# Designing a minibinder against DNA phosphorothioation-associated protein 4

The target was DNA phosphorothioation-associated protein 4 from Gammaproteobacteria.

Target sequence: MSDVQADSVNWRTIGVKRERNHDALIARLSADNKSIFQYLKDLMVFAAMVGYSRGERREVEGDTVEIILETYATDEKDGFIYLLGLLEHRDGHILKDQNLRKCVEVFEGYCNAGLYIIEGWLDDNPGDPSGIETLLHNIYSEMIENESSDETSNEEIEIEV

Starting binder sequence: MIDYFLYSIFSDHLELFIEAVESKDSGLSEEEKEERRKSIIKLYEDLNVDKEEYEKYIEELEK

Predicted starting complex, target first:
Amino acid sequence: MSDVQADSVNWRTIGVKRERNHDALIARLSADNKSIFQYLKDLMVFAAMVGYSRGERREVEGDTVEIILETYATDEKDGFIYLLGLLEHRDGHILKDQNLRKCVEVFEGYCNAGLYIIEGWLDDNPGDPSGIETLLHNIYSEMIENESSDETSNEEIEIEV
Amino acid sequence: MIDYFLYSIFSDHLELFIEAVESKDSGLSEEEKEERRKSIIKLYEDLNVDKEEYEKYIEELEK
Repeated sequence: MSDVQADSVNWRTIGVKRERNHDALIARLSADNKSIFQYLKDLMVFAAMVGYSRGERREVEGDTVEIILETYATDEKDGFIYLLGLLEHRDGHILKDQNLRKCVEVFEGYCNAGLYIIEGWLDDNPGDPSGIETLLHNIYSEMIENESSDETSNEEIEIEV
Repeated sequence: MIDYFLYSIFSDHLELFIEAVESKDSGLSEEEKEERRKSIIKLYEDLNVDKEEYEKYIEELEK
């Protein structure tokens, strides 16, 4: 099949999709180089980690837009996409160029769920117009919850002198 | 910091990532391994830088 993209085409052109209904969030958090997220890819990676931290994935549906995987690869942030794919599939073969679309699909799902979660955070705190305090507060809460799921180290470390 | 949140989630999985890339069983070509190594190196470097920012943030919250 000479027109099969995965077999003969540079993996850098794989599209990473998002739903257009997040455009208002993106405009708020990543409009320009003074925004909380200087580049859209930074917001997308953040959203995917939020979704992963919550264990939530949500299929990308409806009107979509995409940016190519090369955009992430420019500063090596594509590694987060590969790691999520590896964690889902548990098979190093997923890292082959021909399988990277499968990693992208995993990332897209976590990213979409994360974007909805972030929108909820902002909706619940309308008194923070920039959103930066809201994001920092919720990130801190996420990290505390993740640490408390450690079985042993929290009890010994938190006991102070 | 936002960056430390990202890398702290994946710090425990870094060994899995390295093993998957370097394993003969994965069947990655040398070119594929080299591309994946770029991301591994960057992730490792960013973990070290962003840990200091996270610790500063925690100190501010404890005031």

All structures and binding effects described here were computed, not measured.

## The binder's helices and their connecting loop

The first design made the change E32->Y in binder helix 2. E32 had lain against target K96 and D97, forming a salt bridge with the lysine and a hydrogen bond to the aspartate's backbone. Predicted binding went down relative to the parent, here the starting sequence. The tyrosine packed against target L95 and K96 and hydrogen-bonded to their backbones, but these contacts apparently could not replace the glutamate's.

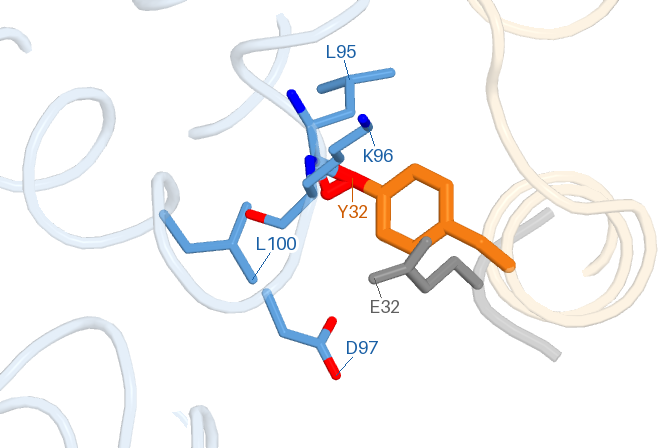
E32->Y near target L95, K96 and D97, with the old side chain in gray, the new one in orange and target residues in blue. Only one of the repeated predictions is pictured each time, with dashes for its possible hydrogen bonds; a bond that most other predictions lack is treated as absent in the text.

The next design paired D12->K in helix 1 with D46->N in helix 2. Neither aspartate had touched the target consistently. The computed verdict was improved binding, and this design became the parent. K12 formed a salt bridge with target D150, while N46 hydrogen-bonded to target E76 and the backbone of D75. Removing negative charge near acidic residues plausibly helped, although neither change could be credited alone.

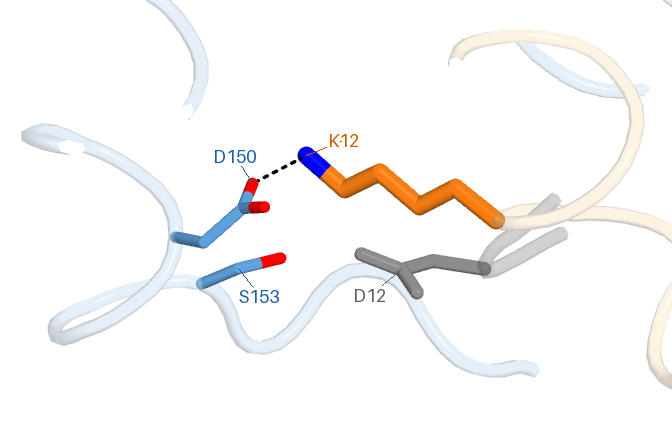
D12->K near target D150 and S153.

S23->I replaced a serine in the loop between helices 1 and 2 that had no lasting target contact. Predicted affinity was sharply lowered. The isoleucine found no steady partner either, and nearby binder D25 lost its backbone hydrogen bond to target H93. A branched side chain may have disturbed the loop, but the contacts did not explain so large a drop.

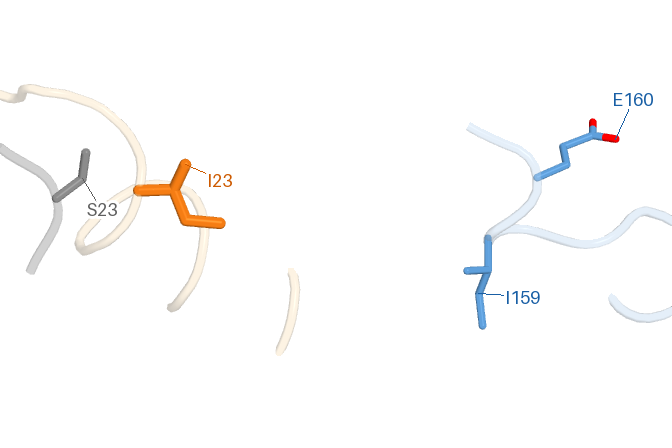
S23->I with target I159 and E160.

## Around target Y82, L95 and K96

F17->W enlarged a helix 1 ring that had rested on target G79, Y82, L83 and L95. Grafting it onto the parent loosened the modelled grip. The tryptophan kept G79 and L83 and reached L86, but lost Y82 and L95. Binder R36 also came off Y82, suggesting that the larger ring fitted poorly among its neighbours.

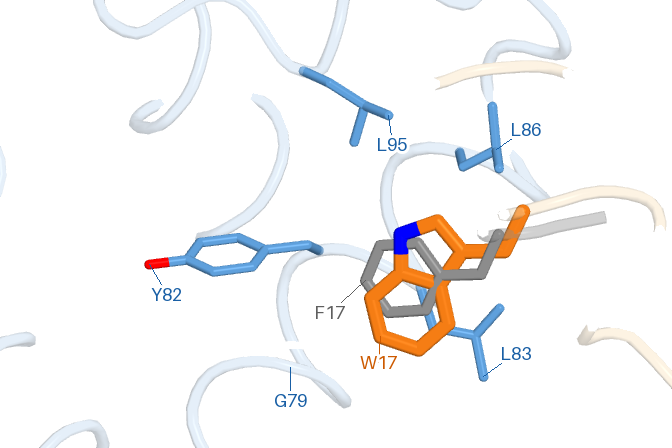
F17->W among target G79, Y82, L83, L86 and L95.

R36->E reversed a charge in helix 2. The arginine had packed against target Y82 and L100, hydrogen-bonded to the backbone of L95 and formed a salt bridge with D97. Predicted binding fell steeply. The glutamate made no steady target contact. Arginine offers a long stalk for packing and a positive, hydrogen-donating tip, and this site probably used both.

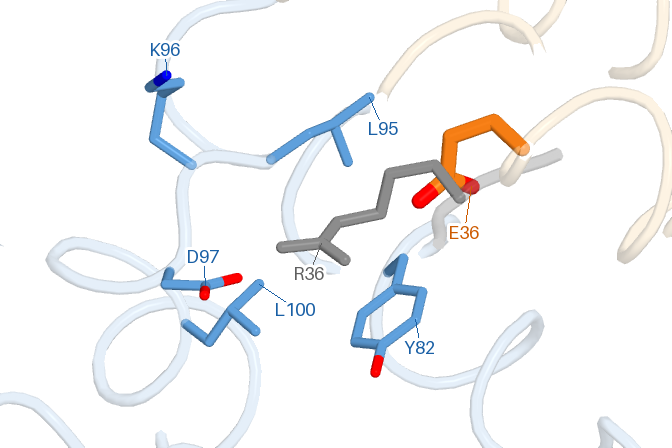
R36->E near target Y82, L95, D97 and L100.

E32->Q removed the charge from the binder glutamate that paired with target K96 and bonded to the backbone of D97. The predicted result was reduced binding. Glutamine only grazed D97, and binder G27 lost its backbone hydrogen bond to K96. Since glutamine is nearly the same shape as glutamate, the charge itself seemed to matter.

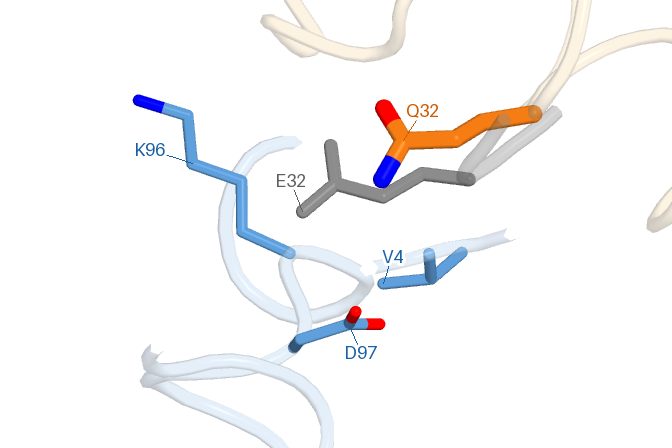
E32->Q near target K96 and D97.

## Along binder helix 1

I9->W put a large ring where isoleucine had contacted target M49 and Y52. Relative to the parent, computed affinity was lowered. The tryptophan retained only M49, and binder H13 lost a hydrogen bond to Y52. The extra bulk probably could not settle against the target's tyrosine as isoleucine had.

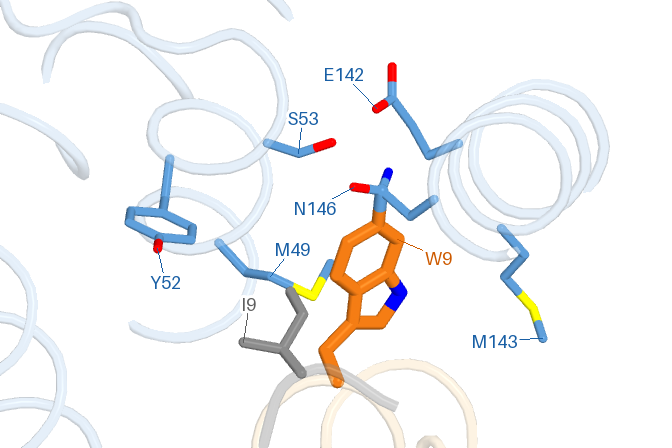
I9->W near target M49, Y52 and S53.

A20->L lengthened a small binder side chain that touched target L86. This weakened the parent's predicted hold. Leucine still touched only L86, so its added size bought no new partner. Far along the helix, binder I2 lost contact with target F46, perhaps reflecting a small shift, but the cause remained unclear.

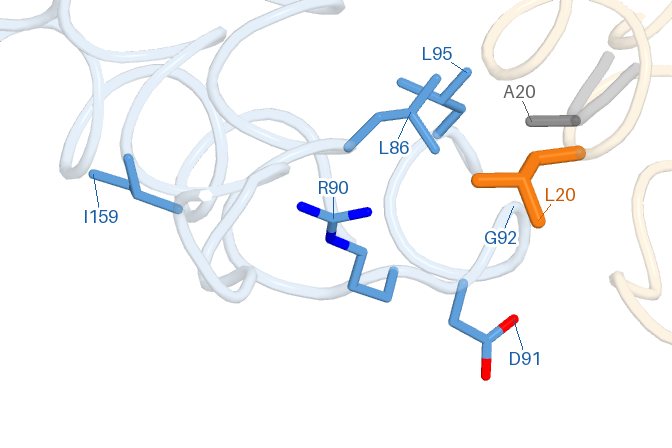
A20->L near target L86, R90 and L95.

## Helix 2 and the loop before it

Another design combined Y4->K in helix 1 with R36->W in helix 2. Y4 had leaned on target M143, and R36 had engaged target Y82, L95, D97 and L100. Modelled binding dropped far below the parent's. K4 still touched M143, while W36 packed against Y82 and L95 without the arginine's salt bridge or hydrogen bond. Losing those was a likely cause, consistent with R36->E, but a contribution from Y4->K could not be excluded.

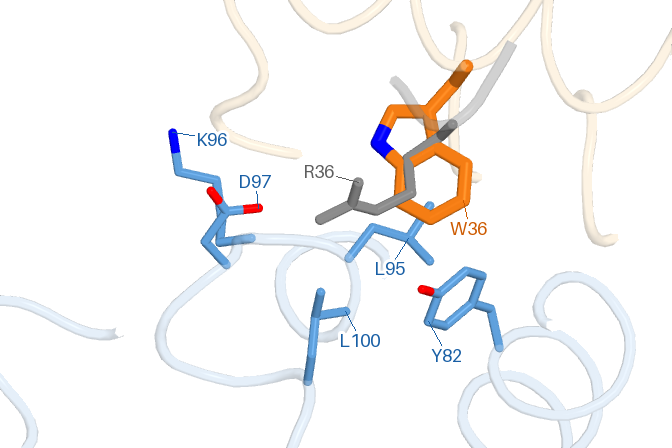
R36->W near target Y82, L95, D97 and L100.

E32->T placed a short, branched residue where glutamate had reached target K96 and D97. The verdict was a large loss of predicted binding. Threonine merely brushed target L95 and D97, and the backbone bond from binder G27 to K96 disappeared again. Threonine lacks both glutamate's charge and its reach, and is less suited to a helix, which may explain the severity.

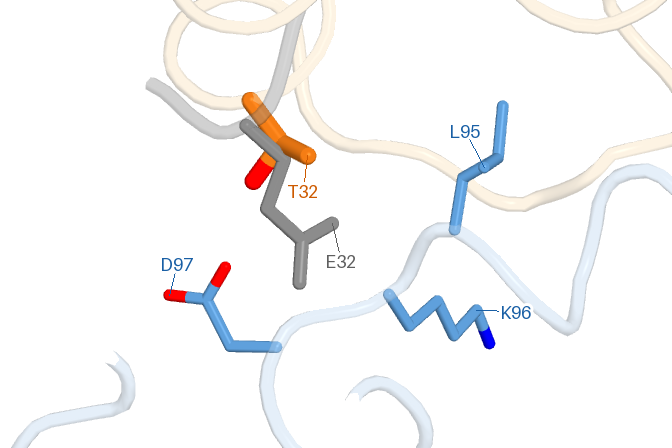
E32->T near target L95, K96 and D97.

D25->R changed a loop residue whose backbone had hydrogen-bonded to target H93. Predicted affinity was lowered, and the binder shifted on the target. The arginine formed salt bridges with target E76 and D78 and bonded to the backbone of A73, but sat close to the positive R12. Meanwhile, binder L6 left target F80 and binder F17 left target Y82. The new charge pairs apparently did not repay the disruption of the original fit.

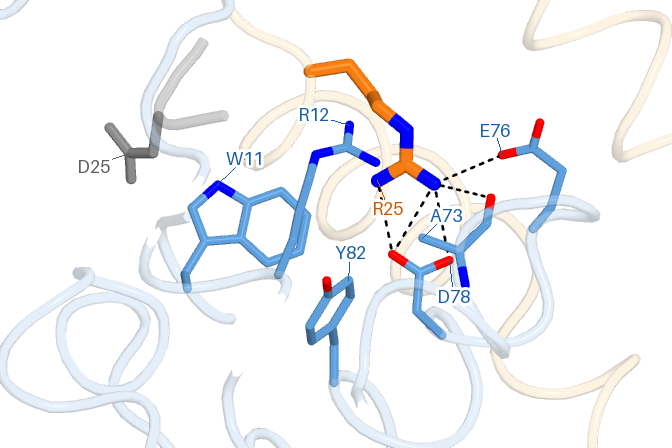
D25->R near target R12, A73, E76 and D78, with the old binder laid onto the new pose.

S39->A removed the hydroxyl from a helix 2 serine that hydrogen-bonded to target D78 and touched Y82. The modelled grip was essentially unchanged, and the parent was kept. Alanine preserved the Y82 contact without the hydrogen bond. That bond probably contributed little, as often happens when water can satisfy the same groups.

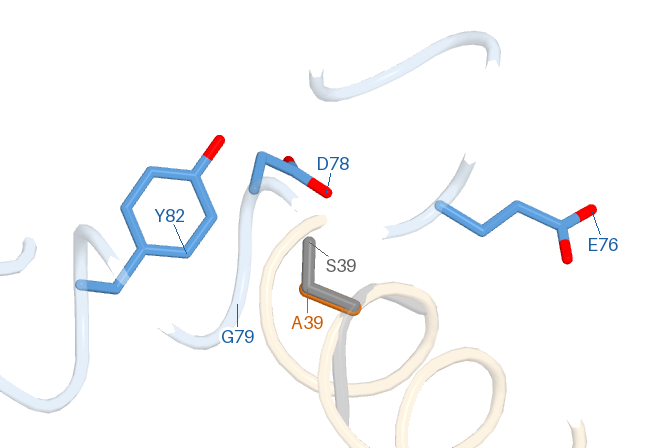
S39->A near target D78, G79 and Y82.

E32->R reversed the charge of the binder glutamate beside target K96 and D97. Computed binding went down. Arginine did form a salt bridge with D97, but it gave up K96, and binder G27 and S26 lost contacts with target K96 and G92, respectively. Every replacement at position 32 had lost the lysine salt bridge and the bond to the D97 backbone, suggesting that these outweighed glutamate's unfavorable proximity to the aspartate's charge.

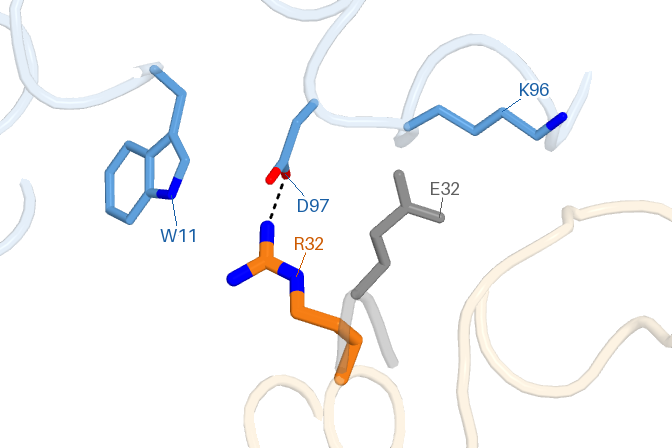
E32->R near target K96 and D97.

E35->D shortened a helix 2 glutamate that had formed a salt bridge with target R12. The prediction was reduced binding. Aspartate lost that bridge and lay near the negative target D97 instead. Keeping the charge was apparently insufficient without the length to position it.

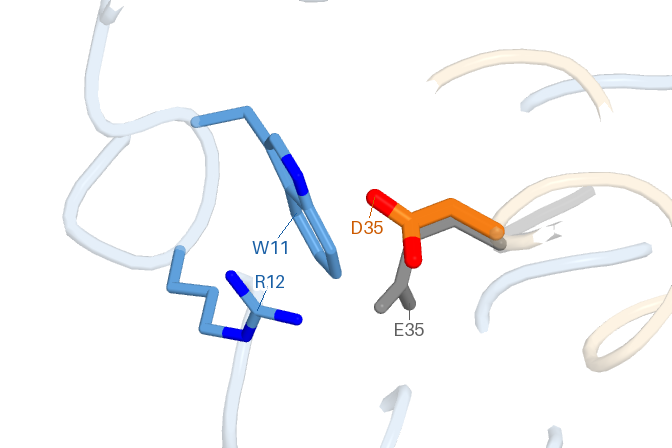
E35->D near target W11 and R12.

## The patch around target F46 and M49

F5->W enlarged a helix 1 ring that had nestled among target F46, M49, V50, S53, I139 and M143. Predicted affinity was raised, and this design became the parent. Tryptophan kept all the hydrophobic partners and traded S53 for E142. This broad patch probably had room for a larger ring. Elsewhere, binder K42 gained a salt bridge with target E76, while binder K12 lost its bridge to target D150, so the gain may not have been purely local.

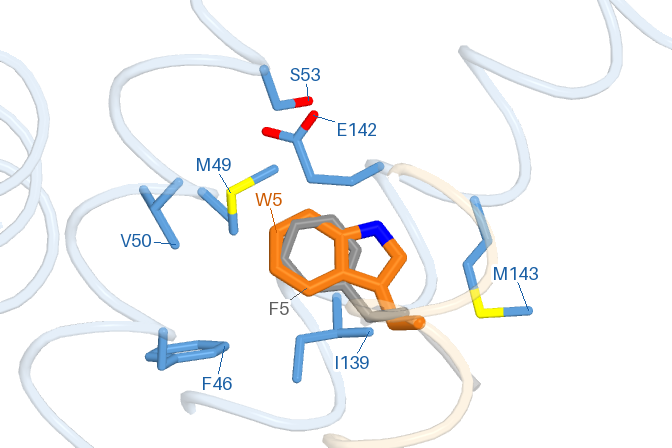
F5->W among target F46, M49, V50, I139, E142 and M143.

L6->Y changed the neighbouring binder leucine, which had packed against target V45, F46, M49 and F80. Grafting it onto the parent tightened the predicted grip, and it was retained. Tyrosine kept those partners and added a hydrogen bond to the backbone of F46. Binder F10 also gained contacts with target M49, Y52 and L84, although binder H13 lost its bond to Y52. The likely advantage was a ring that preserved the hydrophobic packing while supplying a polar link.

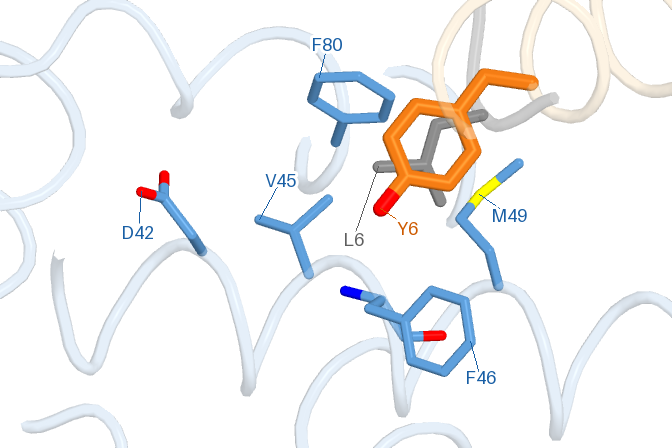
L6->Y among target V45, F46, M49 and F80.

## The whole interface

The best design carried F5->W, L6->Y, D12->K and D46->N. It was predicted to bind far better than the starting sequence, with a confidently modelled interface.

Final binder sequence: MIDYWYYSIFSKHLELFIEAVESKDSGLSEEEKEERRKSIIKLYENLNVDKEEYEKYIEELEK

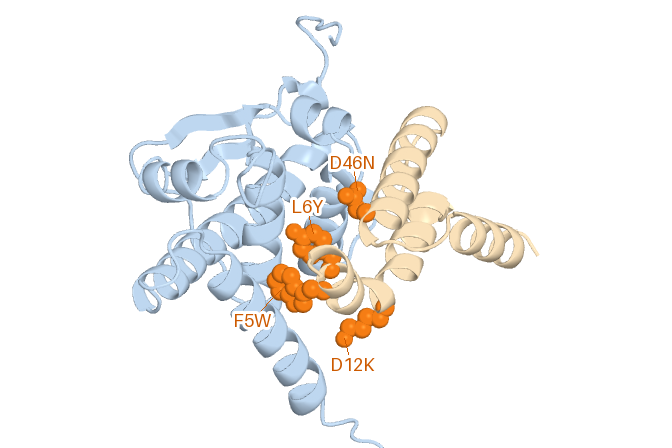
The final complex, with the target in pale blue, the binder in pale orange and side chains that differ from the start as orange spheres.

The predictions favored a hydrophobic face on binder helix 1, with side chains sized to each site. W5 covered the patch from target F46 to M143, and Y6 combined packing with a bond to the target backbone. Binder F10, never varied, lay across target M49, Y52, F80, L83 and L84. Further along the helix, I9, F17 and A20 were each preferred to the bulkier residue tried.

On helix 2, the predictions favored precisely placed charges: glutamate at 32 for target K96, arginine at 36 for target D97 and the surface around Y82, and glutamate over aspartate at 35. Position 39 accepted serine or alanine. Replacing the aspartates at 12 and 46 with lysine and asparagine was favored as a pair, though only N46 still contacted the target in the final model, at E76, K77 and F80.

The binder loop, whose backbone bonded to target H93 and K96, fared best with S23 and D25 intact. Overall, the predictions argued against disturbing that loop, replacing E32 or R36, and adding bulk or new salt bridges at the expense of existing packing.